Redesigning a nanobody against a DUF4325 domain-containing protein

The target was a DUF4325 domain-containing protein from Bacteroidota: MAILKISTDFSPFPGARYLSDGEESGQKFYEERLKQAFQDAIANGEKLTVDLDDTAGYASSFLDESFGRLAEDFTVATVLKNIEIISNDEPDWKEKILTDYIPNAPKRKKRVAA

The starting nanobody, numbered sequentially rather than by an antibody scheme, was: DVQLVESGGGLVQAGGSLRVSCAASGRTLSDYIVGWFRQAPGKEREFVAAIWWETGITYYADSVKGRFTISRDSAKNTVYLQMNSLKPEDTAVYYCAALDTLGPPGLIDPRAYSYWGQGTQVTVSS

This is the structural model for those sequences.
Amino acid sequence: MAILKISTDFSPFPGARYLSDGEESGQKFYEERLKQAFQDAIANGEKLTVDLDDTAGYASSFLDESFGRLAEDFTVATVLKNIEIISNDEPDWKEKILTDYIPNAPKRKKRVAA
Amino acid sequence: DVQLVESGGGLVQAGGSLRVSCAASGRTLSDYIVGWFRQAPGKEREFVAAIWWETGITYYADSVKGRFTISRDSAKNTVYLQMNSLKPEDTAVYYCAALDTLGPPGLIDPRAYSYWGQGTQVTVSS
Repeated sequence: MAILKISTDFSPFPGARYLSDGEESGQKFYEERLKQAFQDAIANGEKLTVDLDDTAGYASSFLDESFGRLAEDFTVATVLKNIEIISNDEPDWKEKILTDYIPNAPKRKKRVAA
Repeated sequence: DVQLVESGGGLVQAGGSLRVSCAASGRTLSDYIVGWFRQAPGKEREFVAAIWWETGITYYADSVKGRFTISRDSAKNTVYLQMNSLKPEDTAVYYCAALDTLGPPGLIDPRAYSYWGQGTQVTVSS
């Protein structure tokens, strides 16, 4: 069983989108935790369950940078087929991840020059 | 539907390098993950590496991380496996295979892959 609980495996205080915006960013979460956990789960024929409960909450930019990048790297179809979200604290985060951040990330992909 | 042909196998000394290729024809690979497996005599096929064709993202078995690199060339519709620092235990027939991203999950399970090449022999001498 493949579970990634953000509050314990990354931070109970998730931050903004990029490392340059502060610690515990969506970028850091993706690069250090989410990408590898997802790859390992699907390598073993399992879905990855990401548990969002027990944090101080999530910025939209955190969720977009992490789950959106997952869809950019592995395709929307692969991600939606192989991910499950637990978000009892706020069901709306789960809904937005599954219906907006993941499906729309490739369409909204825009890299701003530094 | 998808036809896969491996090439580039051969005999190489331990510590050496070799690149094997997997040429694909039939359909585009855009909805596929292409994997390399290997099989030594008397053993089961073992996962080596995989690449998501559309995005270029890769995944490696622990036994080959840092030594092997999987890549693709979209213009040639070909996947490569660059094998460096070869060891005698890398001796095997190397197979490429294609997994539909909408099909059963399981990168490391050969049964998840729908299309297979015929294999190319790699022999690493001590």

Every structure and outcome here was a computed prediction, not a laboratory measurement.

The first step was Y59G, in the binder's CDR2, and it gave a lower predicted affinity. Neither version settled into a reliable pose, so no contacts could explain the cost of removing the tyrosine side chain. The starting sequence remained the working design.

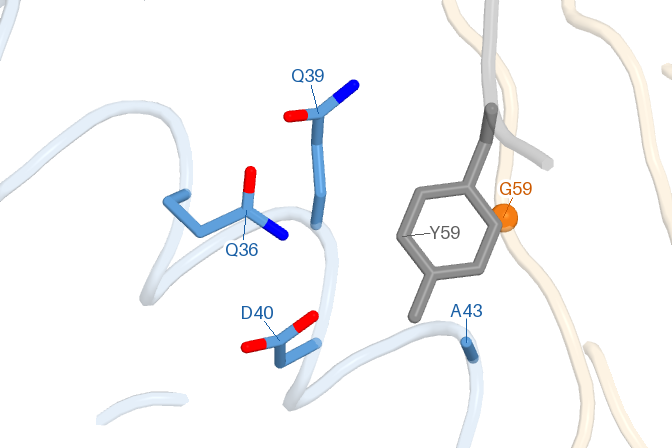
Y59G is shown with the old side chain in gray, the new residue in orange, and target residues Q36, Q39, D40 and A43 in blue. Each close-up shows one of several predicted models, with close polar atoms joined by dashes; only those that persist from model to model count as bonds in the text.

Introducing I57Y into CDR2 also lowered the predicted affinity. The binder's placement was uncertain with either the branched isoleucine or the larger aromatic ring, which left the cause unclear. I57 stayed.

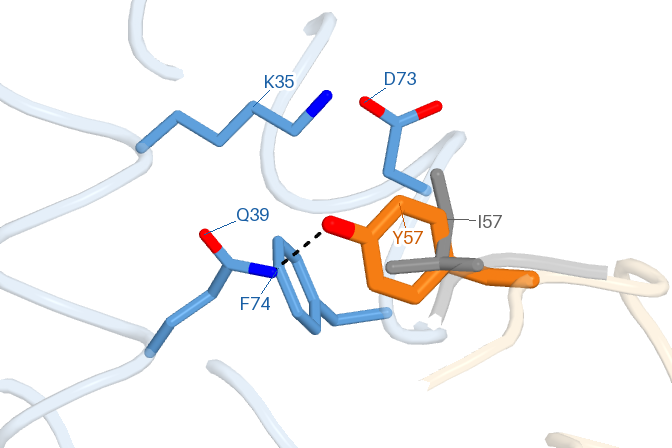
I57Y is shown with target residues K35, Q39, D73 and F74.

L107D, in CDR3, pushed predicted binding downward. It traded a hydrophobic side chain for a negative charge, but again there was no trustworthy pose to interpret, and the leucine was kept.

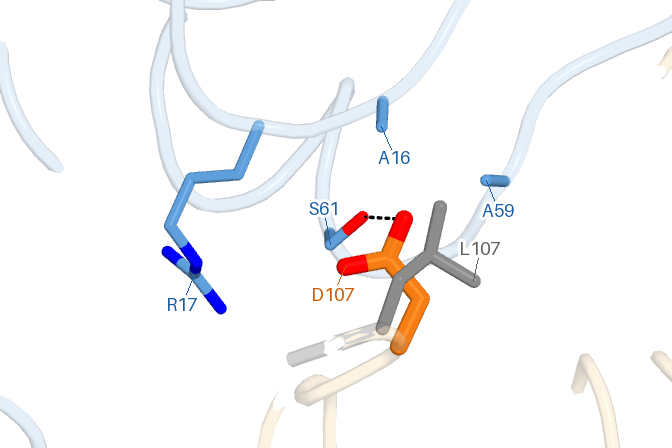
L107D is shown with target residues A16, R17, A59 and S61, with the old binder laid onto the new pose.

Introduced into CDR3, T101I improved the predicted affinity. The binder now took up a defined pose, in which I101 lightly brushed target residues T75, A77, T78 and K81. Such faint contacts hardly explained the gain, though exchanging a hydroxyl for more hydrocarbon may have favored a loop shape suited to docking. T101I entered the working design.

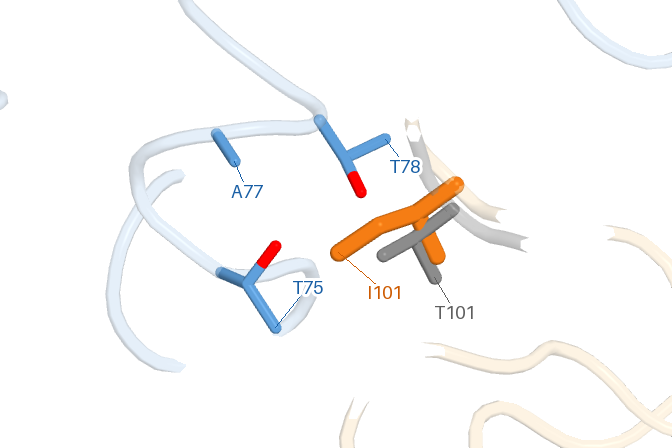
T101I is shown with target residues T75, A77 and T78.

Introducing I57M raised the modelled affinity. Isoleucine had rested against the target's D73 and F74, and methionine kept both contacts while also reaching target K35. Its longer, flexible side chain probably helped by bridging two helical stretches of the target. This replacement was carried forward too.

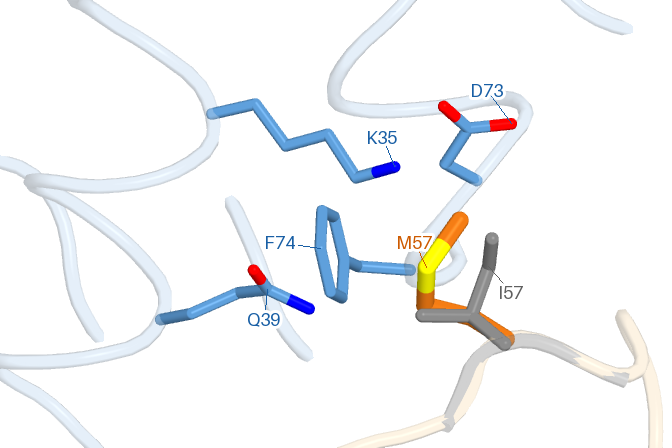
I57M is shown with target residues K35, Q39, D73 and F74.

Y59F pushed predicted binding sharply downward. In the working design, the tyrosine lay against target Q39 and A43 and formed a hydrogen bond with target D40. With phenylalanine, no dependable pose remained. The two side chains differ only by a hydroxyl, which suggested that its bond to the acidic D40 was an important anchor. Y59 was retained.

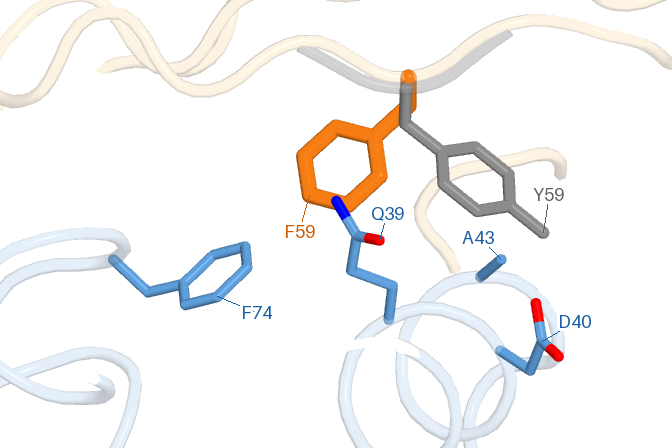
Y59F is shown laid onto the earlier design's pose, with target residues Q39, D40, A43 and F74.

Placed in the binder, M57T gave about the same predicted affinity. Where methionine had packed against target K35, D73 and F74, threonine kept the F74 contact and hydrogen bonded to the backbone of D73. The new polar interaction plausibly made up for the shorter reach. With no clear gain, the working design kept M57.

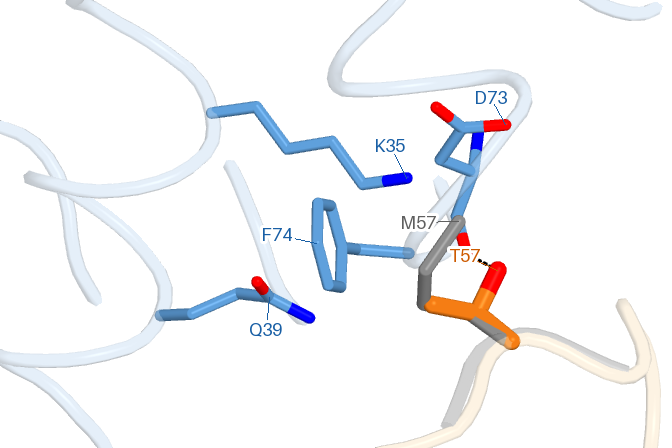
M57T is shown with target residues K35, Q39, D73 and F74.

Introducing P104A into CDR3 left the expected affinity essentially unchanged. Proline and alanine each only grazed target K81, so the rigid proline ring seemed to matter little to the interface. The replacement was not adopted.

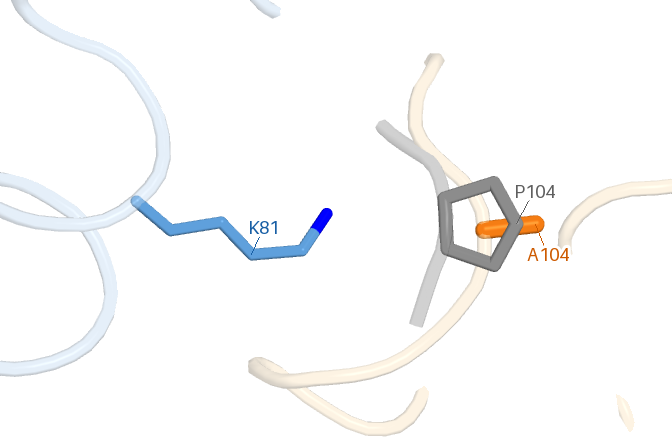
P104A is shown with target residue K81.

One position along, P105I pushed predicted binding upward. Proline had sat against G45 in a target loop, whereas isoleucine leaned on T78 in a target helix. A hydrogen bond from the backbone of binder G103 to target K81 disappeared, so the new packing, or the freedom gained by removing proline, apparently outweighed that loss. P105I joined T101I and I57M in the working design.

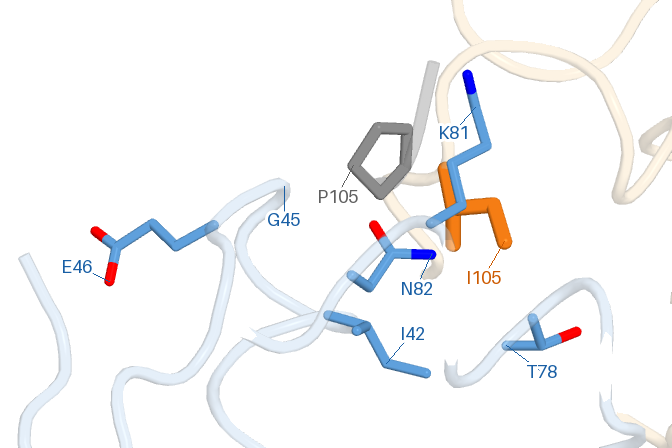
P105I is shown with target residues I42, G45, E46, T78, K81 and N82.

Introduced into this design, I101V gave a much lower predicted affinity. I101 by now packed against target T75, but the shorter valine met target K81 instead. Binder W52 lost its hydrogen bond to target T78, and binder L102 took over from L107 against target I42. Removing a single carbon thus seemed to shift the wider interface, and I101 stayed.

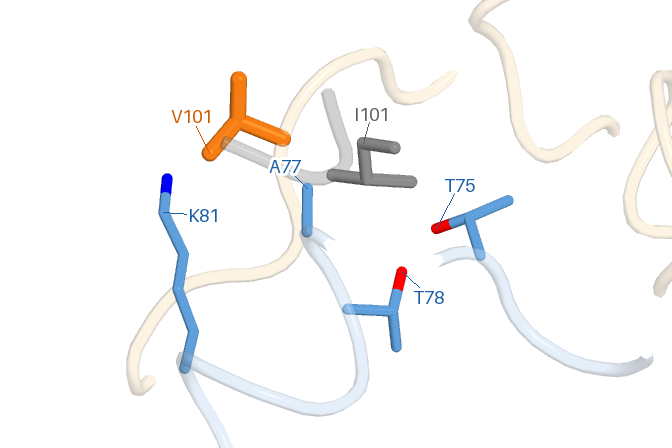
I101V is shown with target residues T75, A77, T78 and K81.

Introducing W52K into CDR2 greatly lowered the modelled affinity. The tryptophan had nestled against target I42, F74 and T78, with hydrogen bonds to T78 and the F74 backbone. The lysine variant could not be placed with confidence. A flexible, charged chain was probably a poor substitute for a broad ring on this largely hydrophobic patch, and W52 was kept.

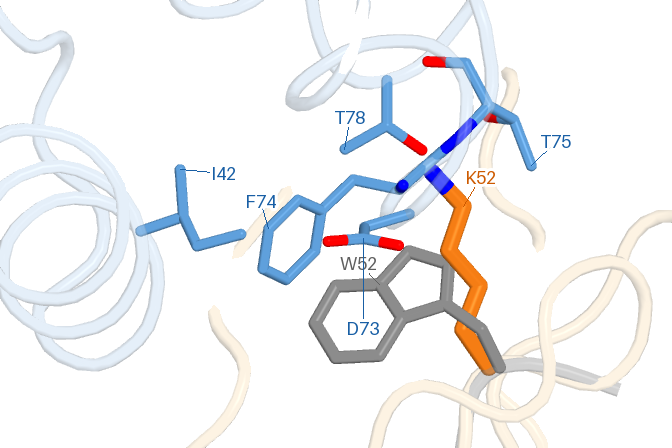
W52K is shown laid onto the earlier design's pose, with target residues I42, D73, F74, T75 and T78.

I101F pushed predicted binding steeply downward. Like valine, phenylalanine left target T75 for K81, and binder L102 gained a contact with target I42. This time binder W52 lost its hydrogen bonds to both T78 and the F74 backbone of the target. A larger side chain appeared to unsettle the tryptophan much as a smaller one had, and the replacement was dropped.

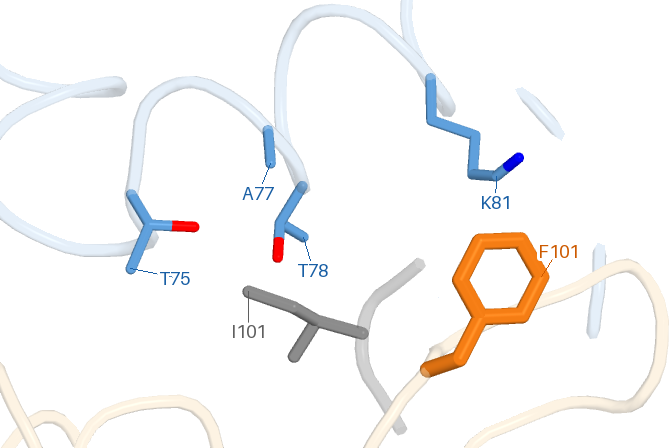
I101F is shown with target residues T75, A77, T78 and K81.

Introduced into the binder, Y59E severely compromised the predicted affinity. Glutamate formed a hydrogen bond with target Q39 but gave up tyrosine's packing and its bond to target D40, whose negative charge may have repelled the newcomer. The damage extended to CDR3, where L107 stopped packing against target I42 and I108 lost its backbone hydrogen bond with target A43. Y59 stayed.

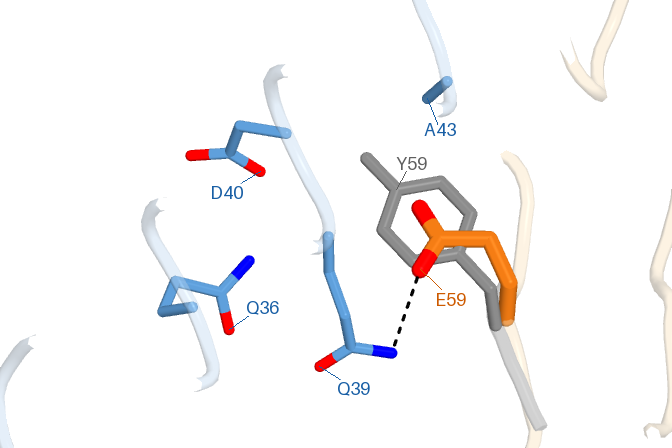
Y59E is shown with target residues Q36, Q39, D40 and A43.

Introducing M57L lowered the computed affinity. Leucine still touched target D73 and F74 but missed K35, and binder W52 lost its hydrogen bond to target T78. Like the original isoleucine, leucine offered neither methionine's reach nor threonine's hydroxyl, which could explain why both fell short. M57 was retained.

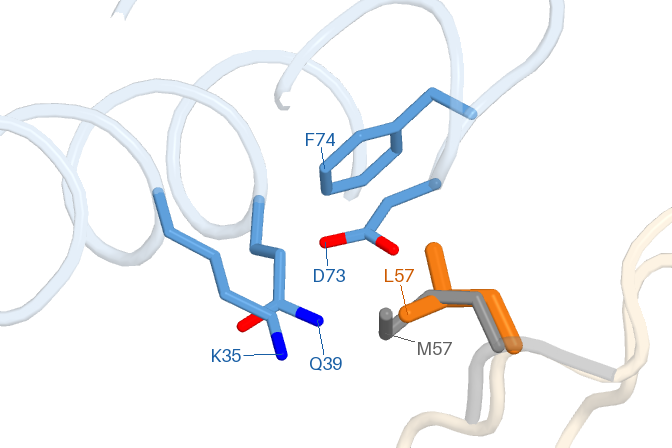
M57L is shown with target residues K35, Q39, D73 and F74.

Basically, G103L in CDR3 moved predicted binding neither up nor down. Glycine had only skimmed target K81, and leucine found no lasting contact, so its added bulk seemed to go unused. The working design kept the glycine.

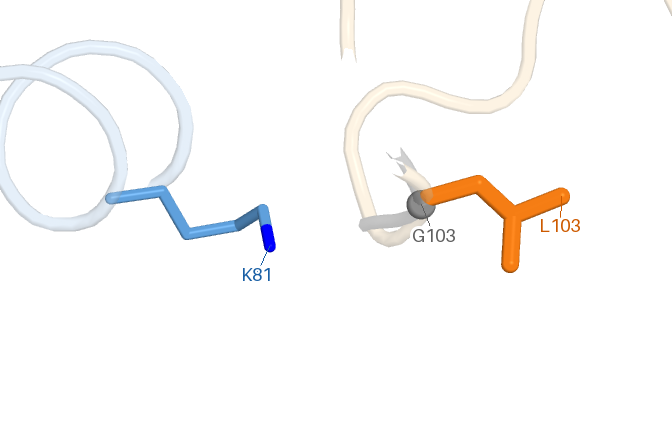
G103L is shown with target residue K81.

Placed in the binder, I101L gave a weaker predicted affinity. Isoleucine's packing against target T75 gave way to glancing contacts with T75, T78 and K81. The backbones of binder L102 and G103 gained hydrogen bonds to target K81, but these evidently did not compensate. Since leucine and isoleucine are the same size, the position of the branch probably mattered as well as the bulk. I101 was kept.

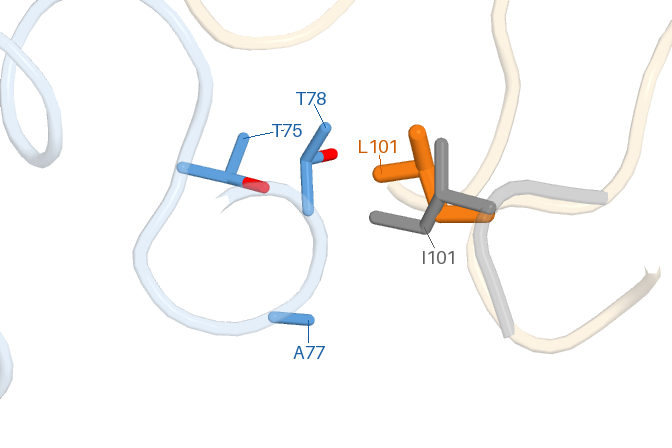
I101L is shown with target residues T75, A77 and T78.

The best design overall carried I57M, T101I and P105I. It was predicted to bind far better than the starting nanobody, with moderate confidence in the modelled interface. Its sequence was: DVQLVESGGGLVQAGGSLRVSCAASGRTLSDYIVGWFRQAPGKEREFVAAIWWETGMTYYADSVKGRFTISRDSAKNTVYLQMNSLKPEDTAVYYCAALDILGPIGLIDPRAYSYWGQGTQVTVSS

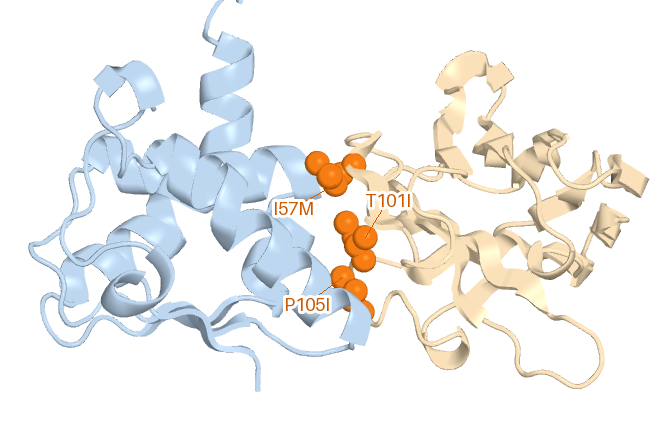
The whole final complex is shown with the target in pale blue, the binder in pale orange, and the side chains changed by I57M, T101I and P105I as orange spheres.

The predictions favored a binder that covered the target's helical surface around K35 to A43 and D73 to T78, anchored by two aromatic residues in CDR2. Binder W52 combined hydrophobic packing with hydrogen bonds at target F74 and T78, while binder Y59 seemed to need its hydroxyl for target D40. Binder position 57 did best when it added something to its contact with target F74, either methionine's reach to K35 or threonine's bond to the D73 backbone. Hydrogen bonds from binder T55 to the target's D73 backbone, and from the binder's T58 backbone to target Q39, completed this side, though neither position was varied.

In CDR3, the predictions favored isoleucine at 101 against target T75 and isoleucine at 105 against target T78, with binder L107 and I108 holding the target's I42 and A43 region through packing and backbone hydrogen bonds. Binder positions 103 and 104 tolerated the replacements tried but gained nothing from them. The changes to avoid were lysine at 52, loss of tyrosine at 59, leucine at 57, and a smaller, larger or differently branched side chain at 101. Tyrosine at 57 and aspartate at 107 also fared poorly, although they were tried only in the starting sequence. New contacts with target K81 never improved predicted binding when they came at the expense of packing against T75.